# Editing a nanobody against a Paeniclostridium protein

The target, a putative DNA packaging protein from Paeniclostridium (possibly a single domain of it): MILTLEETKKFLKVDFDDDDEDIQDCIDAAEEYLKDATGKEFTSENKRAKRYCKILVNEWYKDKGLMEEEKRKKRVRFSLQTIMTQLKYGD

The starting nanobody: QVQLQESGGGLVQAGGSLRLSCAASGNISHTNIMGWYRQAPGKEREFVAAIFRSGRSNYADSVKGRFTISRDNAKNTVYLQMNSLKPEDTAVYYCASAAGTYWGQGTQVTVSS

Structure prediction before any mutation:
């Protein structure tokens, strides 16, 4: 487990419980993606894995599940590619 | 891992409708967020719509009001109802899970003028 629901709600600035299922779905999807893409399992102790999951969850939850602008998509994609390289090969 | 199978593509006249289906099998924990992307010849693959298990959905601006994404969680199947189709909607449509981690093989949609 990399992210908890409560810490995720804090960084998303969500004060209510109505979206808990959707937020947990985002967390689960991000953690499964990292496991599948790297072949590794991470914990909350890995700060890069945590940052990667936070970026994915934020894009899926706040950006209506997707990156709509080409420029924003490119910046987010670049950040994710950089972190993924570090997770695969830097540790 | 999850397997995704699209169906429902075809040839349709402008103004017409098609309904795409995407059946998911395997590890359904990968189906928490499902979506549709499309790729026209010579273009990059682009987002069309996404849907959560809760039914919350999002759309690209180019399809809002014309396309409706829905899902049947009991069947692990996602649908894309495409109405008021235009020639510029012509593309291969891909079902995707976990924001593009797993992809189907695609189904061709061709809209004639």
């Amino acid at each position: 487990m990399i992210l908890t629901l409560e810490e995720t709600k804090k960084f998303l600035k969500v004060d209510f419980d109505d979206d808990d299922e959707d937020i947990q779905d985002c967390i689960d999807a991000a953690e499964e993606y990292l496991k599948d893409a790297t072949g590794k399992e991470f914990t909350s102790e890995n700060k890069r894995a945590k940052r990667y999951c936070k970026i994915l969850v934020n894009e899926w939850y706040k950006d209506k599940g997707l990156m709509e602008e080409e420029k924003r998509k490119k910046r987010v994609r670049f950040s994710l590619q950089t972190i993924m390289t570090q997770l695969k090969y830097g540790d | 891992q999850v397997q995704l199978q699209e169906s429902g593509g075809g040839l349709v006249q402008a103004g017409g409708s098609l309904r795409l289906s995407c059946a998911a099998s395997g590890n359904i924990s990968h189906t928490n967020i499902m979506g549709w992307y499309r790729q026209a010849p010579g273009k990059e693959r682009e987002f069309v719509a996404a849907i959560f298990r809760s039914g919350r959905s999002n759309y690209a601006d180019s399809v809002k009001g014309r396309f409706t994404i829905s899902r049947d969680n009991a069947k692990n199947t996602v649908y894309l109802q495409m109405n008021s189709l235009k020639p510029e909607d012509t593309a291969v449509y891909y079902c995707a899970s976990a924001a593009g981690t797993y992809w189907g093989q695609g189904t061709q949609v061709t809209v004639s003028s």

The site was a mostly helical surface where the target's acidic D22, D25, E32 and D36 lay beside C26 and the aromatic Y33, W60 and Y61. All three of the nanobody's binding loops, CDR1, CDR2 and CDR3, touched it. Residues are numbered sequentially along each chain, with no antibody numbering scheme.

Every structure and binding outcome here is a prediction, with no experimental measurements behind it.

## F52G and R56K

With F52G and R56K, predicted affinity fell below that of the starting design. In CDR2, F52 had rested against the target's D22 and C26, while R56 formed a salt bridge with D22 and a hydrogen bond to the backbone of Y61. Glycine removed the ring, and lysine kept the charge with fewer hydrogen-bonding options. The mutant could not be placed reliably, and either edit may have been responsible.

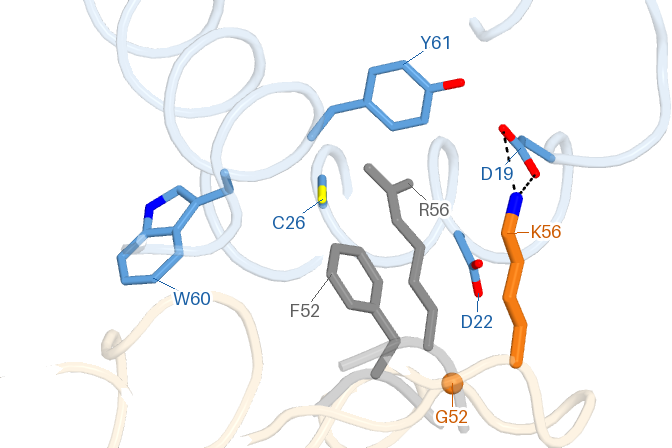
F52G and R56K near target D22, C26 and Y61, with old side chains in gray, new ones in orange and target residues in blue. Here and below, any dashes link polar atoms that lie close in one sampled model; the text follows the consensus of the predictions, so the two can differ.

## F52H, S54K and Y102T

According to the prediction, the F52H, S54K and Y102T mutant bound less well than the starting design. Besides making the ring at 52 more polar, it replaced two hydrogen-bonding residues: S54 in CDR2, which had reached target D22, and Y102 in CDR3, which had reached target D36. No trustworthy pose emerged to show what their replacements did.

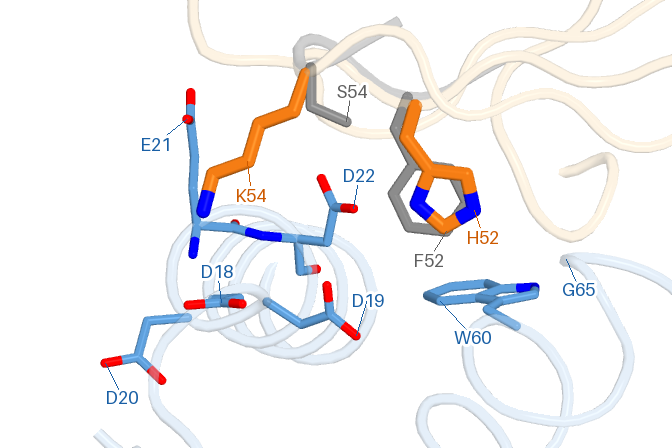
F52H and S54K laid onto the earlier design's pose, near target D19, E21, D22 and W60.

## T101I

The T101I mutant was modelled as binding more strongly than the starting design. In CDR3, threonine had touched target Y33, whereas isoleucine reached both Y33 and W60. A larger, fully nonpolar side chain plausibly suited these aromatic rings.

The pose also shifted. Binder N32 gained contact with target C26, A29 and W60, while binder I33 and F52 left C26. T101I was carried forward as the best design so far.

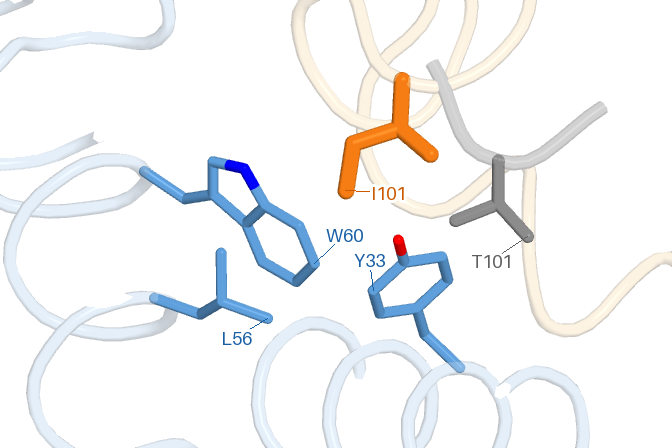
T101I beside target Y33, L56 and W60.

## A99L on the T101I design

Following A99L, computed affinity decreased relative to the best design so far. The CDR3 leucine kept alanine's contact with target W60 and added G65. Elsewhere, binder N32 lost its packing against target C26, A29 and W60, and binder I33 and F52 returned to C26. The extra bulk may have partly undone the arrangement that came with T101I.

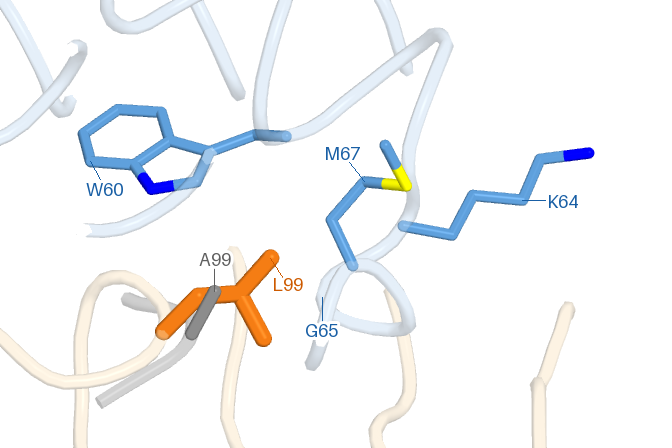
A99L beside target W60, K64, G65 and M67.

## N32L, F52Q and S54T

The mutant carrying N32L, F52Q and S54T was predicted to bind far worse than the best design so far. N32 in CDR1 had nestled among target D25, C26, A29 and W60, while binder F52 and S54 both engaged target D22. Losing the small amide at 32 or the ring at 52 could have spoiled that fit, but the modelled complex was too uncertain to tell.

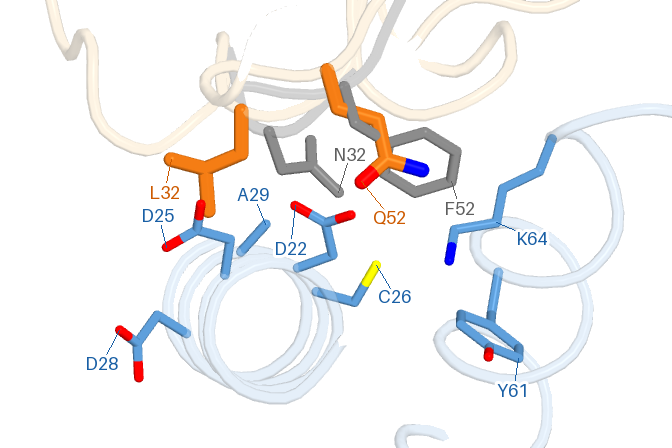
N32L and F52Q near target D22, D25, C26 and A29.

## N32F and F52L

With N32F and F52L, modelled binding was weaker than for the best design so far. Each new side chain kept the old partners: target D25, C26, A29 and W60 for position 32, and D22 for position 52. Their neighbors fared less well, as binder S54 lost its backbone hydrogen bond to target D22 and binder S29 left target E32. The altered shapes may have nudged the loops out of place.

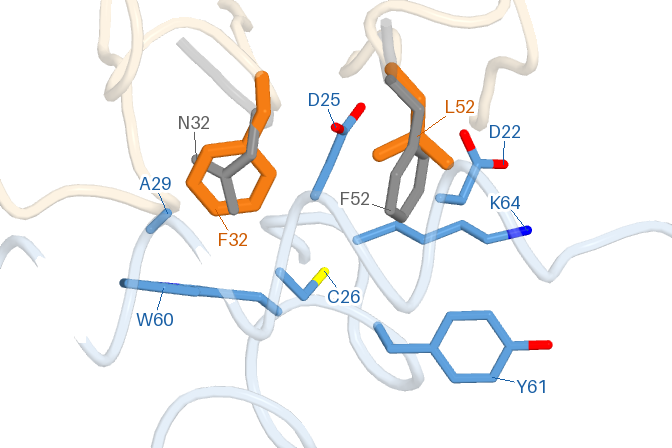
N32F and F52L among target D22, D25, C26, A29 and W60.

## S29Y

After S29Y, predicted affinity stayed about level with the best design so far. Serine in CDR1 had touched target E32, and tyrosine extended across D28 as well. Binder N27 also gained contact with E32, while binder N32 lost target C26. The wider reach brought no clear benefit, and the edit was not kept.

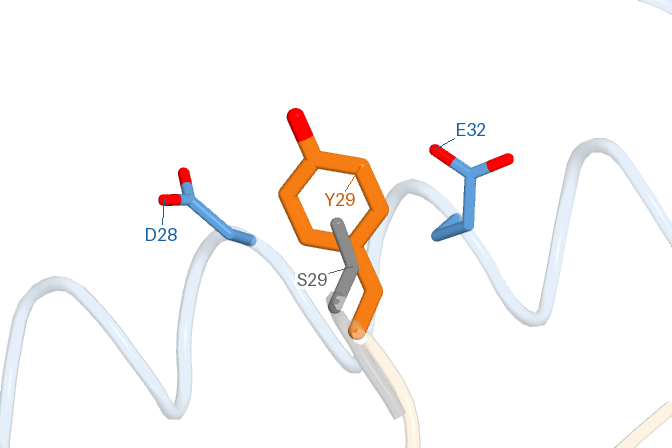
S29Y beside target D28 and E32.

## R56K and A98L

The prediction had the R56K and A98L mutant binding worse than the best design so far. Lysine retained the salt bridges that arginine now made with target D19 and D22, and added a hydrogen bond to the backbone of D18. In CDR3, L98 kept alanine's packing and backbone hydrogen bond with target W60. These local contacts did not explain the decline, though others disappeared farther away, including one between binder Q1 and target D36.

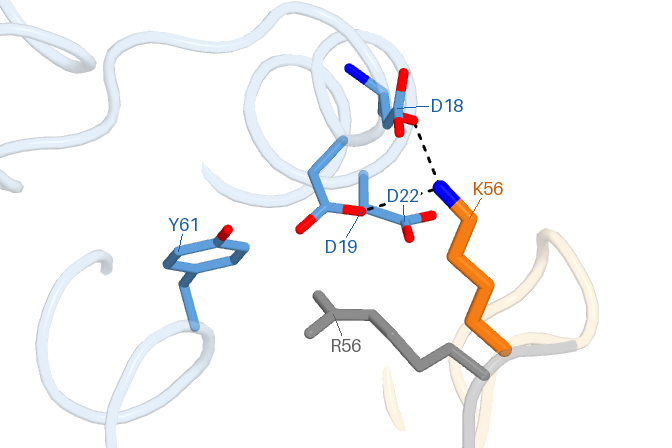
R56K near target D18, D19, D22 and Y61.

## S29Y, S54T and A98L

Together, S29Y, S54T and A98L gave stronger computed binding than the best design so far. Y29 again covered target D28 and E32. T54 kept a hydrogen bond to target D22, lost serine's backbone bond and packed against E21 and D22, as might be expected from a hydroxyl with an added methyl group. L98 preserved the contacts with target W60.

Binder R53 also gained a salt bridge to target E21, while binder N32 traded some packing for a hydrogen bond to the backbone of target D25. No single edit could be credited, and all three were carried forward with T101I.

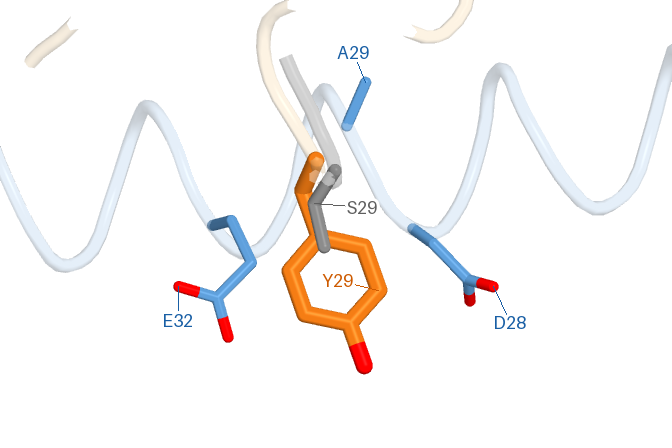
S29Y beside target D28, A29 and E32.

## N27H, F52Y and R53K

N27H, F52Y and R53K lowered predicted affinity relative to the best design so far. In CDR1, H27 kept asparagine's hydrogen bond to target E32 but lost the one to D36. In CDR2, Y52 added hydrogen bonds to the backbone of target W60 and Y61. K53, however, only grazed target D25, where arginine had formed salt bridges with E21 and D25. Losing those pairs may have outweighed the gains.

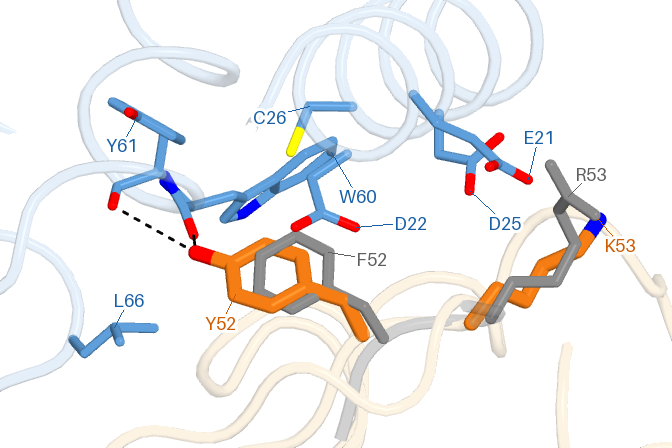
F52Y and R53K near target E21, D22, D25, W60 and Y61.

## N32D, A50V and F52N

The N32D, A50V and F52N mutant was expected to bind far worse than the best design so far, and its position on the target was unresolved. Binder N32 had sat against target D25, so aspartate there could have met charge repulsion. The other edits enlarged framework residue A50, which had only brushed target K64, and removed the ring that lay against target D22.

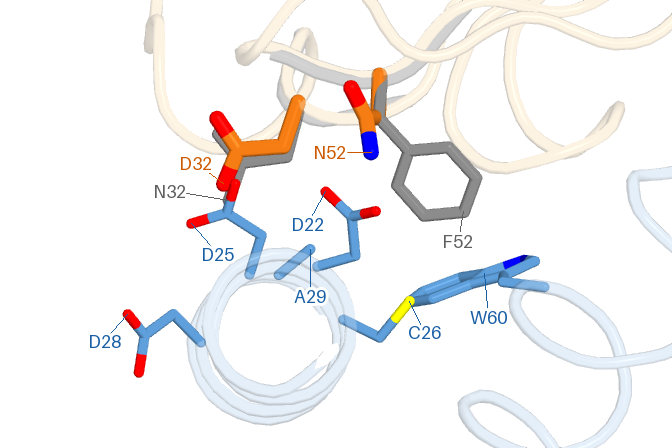
N32D and F52N laid onto the earlier design's pose, near target D22, D25, C26 and D28.

## A99L on the S29Y, S54T, A98L and T101I design

In this setting, the A99L mutant was modelled as binding about as strongly as the best design so far. Alanine now scarcely reached target W60, and leucine restored that packing, while binder R53 lost its packing against target D25. The edit was not kept, but the contrast with its earlier penalty suggested that its effect depended on the surrounding residues.

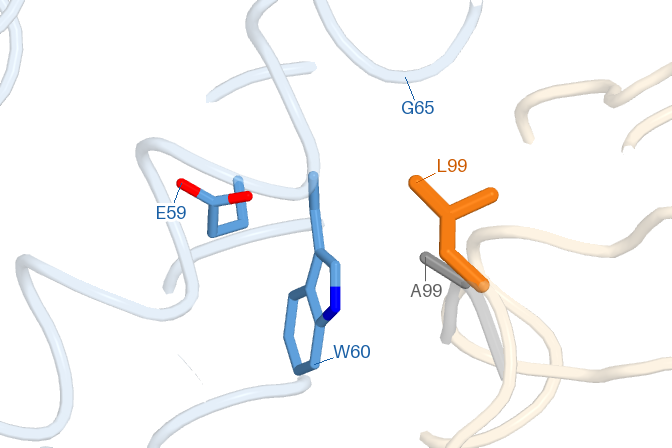
A99L beside target E59, W60 and G65.

## N32Y and F52K

With N32Y and F52K, computed affinity dropped far below the best design so far. Y32 spread over target D25, D28 and A29 but gave up asparagine's hydrogen bond to the D25 backbone. K52 touched target D22 without forming a salt bridge, and bonded to the backbone of Y61. Binder N27 and H30 both lost interactions with target E32, suggesting that CDR1 had been disturbed.

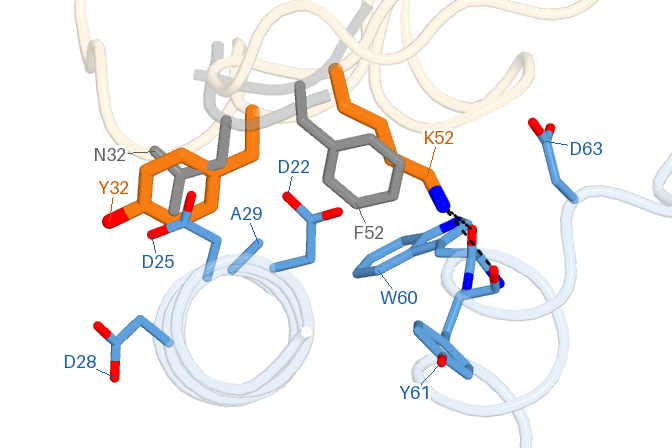
N32Y and F52K near target D22, D25, D28, A29 and Y61.

## R56F

According to the prediction, the R56F mutant bound worse than the best design so far. Arginine had formed salt bridges with target D19 and D22, although it also sat near the target's positive K64. Phenylalanine packed against that lysine and lost the bridges. As a lone edit, it suggested that pairing with the acids was worth more than relieving the nearby repulsion.

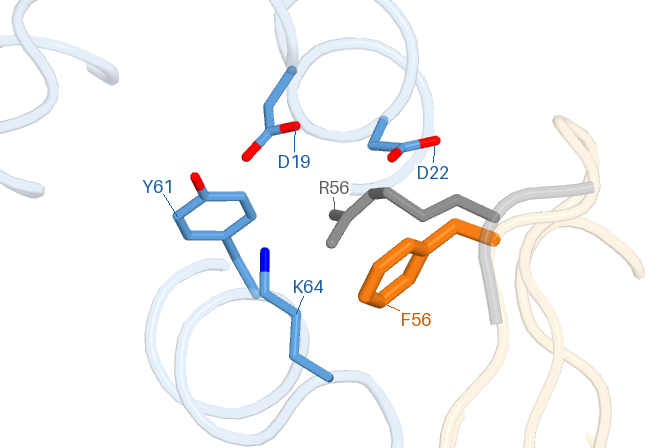
R56F near target D19, D22, Y61 and K64.

## F52S and A99V

For F52S with A99V, modelled binding was much weaker than for the best design so far. Serine removed the broad ring against target D22, and valine added branching where alanine had lightly touched target W60. Loss of the ring was a plausible cause, but there was no dependable pose and the two edits were not separated.

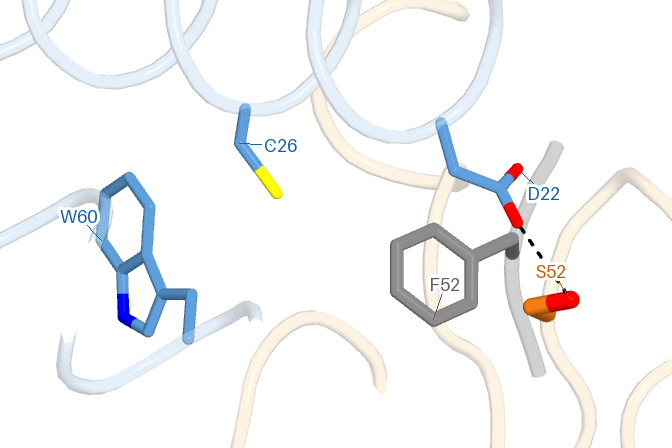
F52S near target D22, C26 and W60.

## H30Y and A99L

Following H30Y and A99L, predicted affinity rose above the best design so far. In CDR1, Y30 kept histidine's packing against target E32 and Y33 and its hydrogen bond to D36. L99 made fuller contact with target W60, and binder L98 now reached target A29.

Since A99L alone had made little difference on this same design, the gain probably came from H30Y or from the pairing. The larger ring may have filled the space better while still donating a hydrogen bond. Both edits were carried forward.

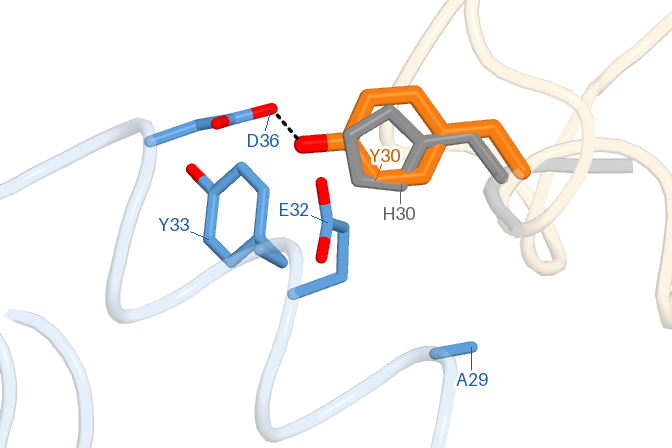
H30Y beside target A29, E32, Y33 and D36.

## Y29S and R56E

The Y29S and R56E mutant was predicted to bind far worse than the best design so far. Serine gave up tyrosine's packing across target D28 and E32. Glutamate gained a salt bridge to target K64, but lost arginine's bridge to D22 and put a negative charge beside D19 and D22. Charge reversal seemed the likelier cause, since serine and tyrosine at 29 had earlier performed alike.

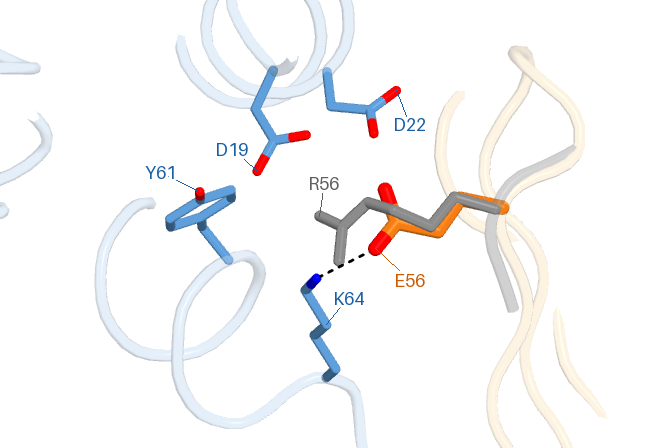
R56E near target D19, D22, Y61 and K64.

## Y30R and Y102R

With Y30R and Y102R, computed binding was far weaker than for the best design so far, and no convincing complex formed. Binder Y30 had engaged target E32, Y33 and D36, while binder Y102 had only skimmed Y33. Despite the nearby acids, flexible positive side chains were apparently a poor substitute for one or both rings.

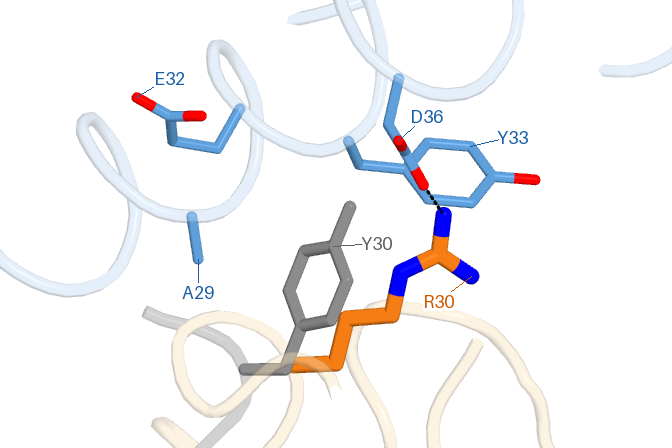
Y30R near target A29, E32, Y33 and D36.

## What this target wants from a binder

The best design overall carried S29Y, H30Y, S54T, A98L, A99L and T101I. It was predicted to bind far better than the starting nanobody, with moderate confidence in the modelled interface.

Its sequence: QVQLQESGGGLVQAGGSLRLSCAASGNIYYTNIMGWYRQAPGKEREFVAAIFRTGRSNYADSVKGRFTISRDNAKNTVYLQMNSLKPEDTAVYYCASLLGIYWGQGTQVTVSS

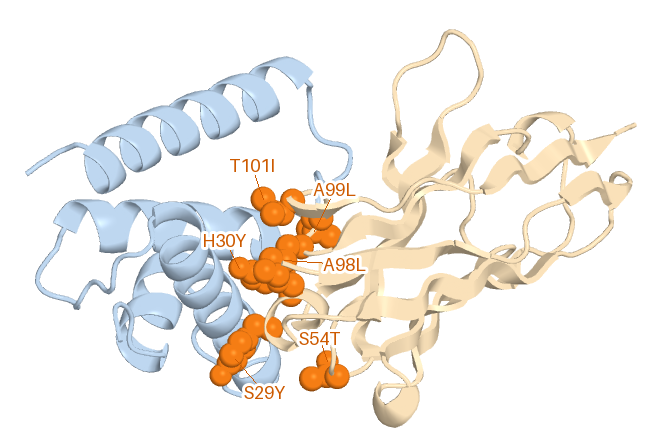
The whole final complex, with the target in pale blue, the binder in pale orange and side chains that differ from the start as orange spheres.

In CDR2, the predictions favored arginines facing the target's acids, with R53 paired to E21 and D25, and R56 to D22. A small hydroxyl side chain at binder position 54 also engaged D22. Phenylalanine remained the preferred residue at 52: every mutant that replaced it did worse, although each carried other edits too.

In CDR3, they favored aliphatic side chains against the target's aromatic patch, with L98 and L99 on W60, and I101 on Y33. Only T101I helped as a lone edit, while the leucines arrived in combinations. In CDR1, they favored a tyrosine at 30 that could both pack against target E32 and Y33 and hydrogen-bond to D36. Tyrosine at binder position 29 was tolerated, and asparagine was retained at 32, though its replacements were always tested alongside changes to F52.

The predictions argued against removing or reversing the charge at binder position 56, and against exchanging interface rings for positive residues simply because the target is acidic. Extra bulk also called for caution, since a new contact often came with the loss of another nearby.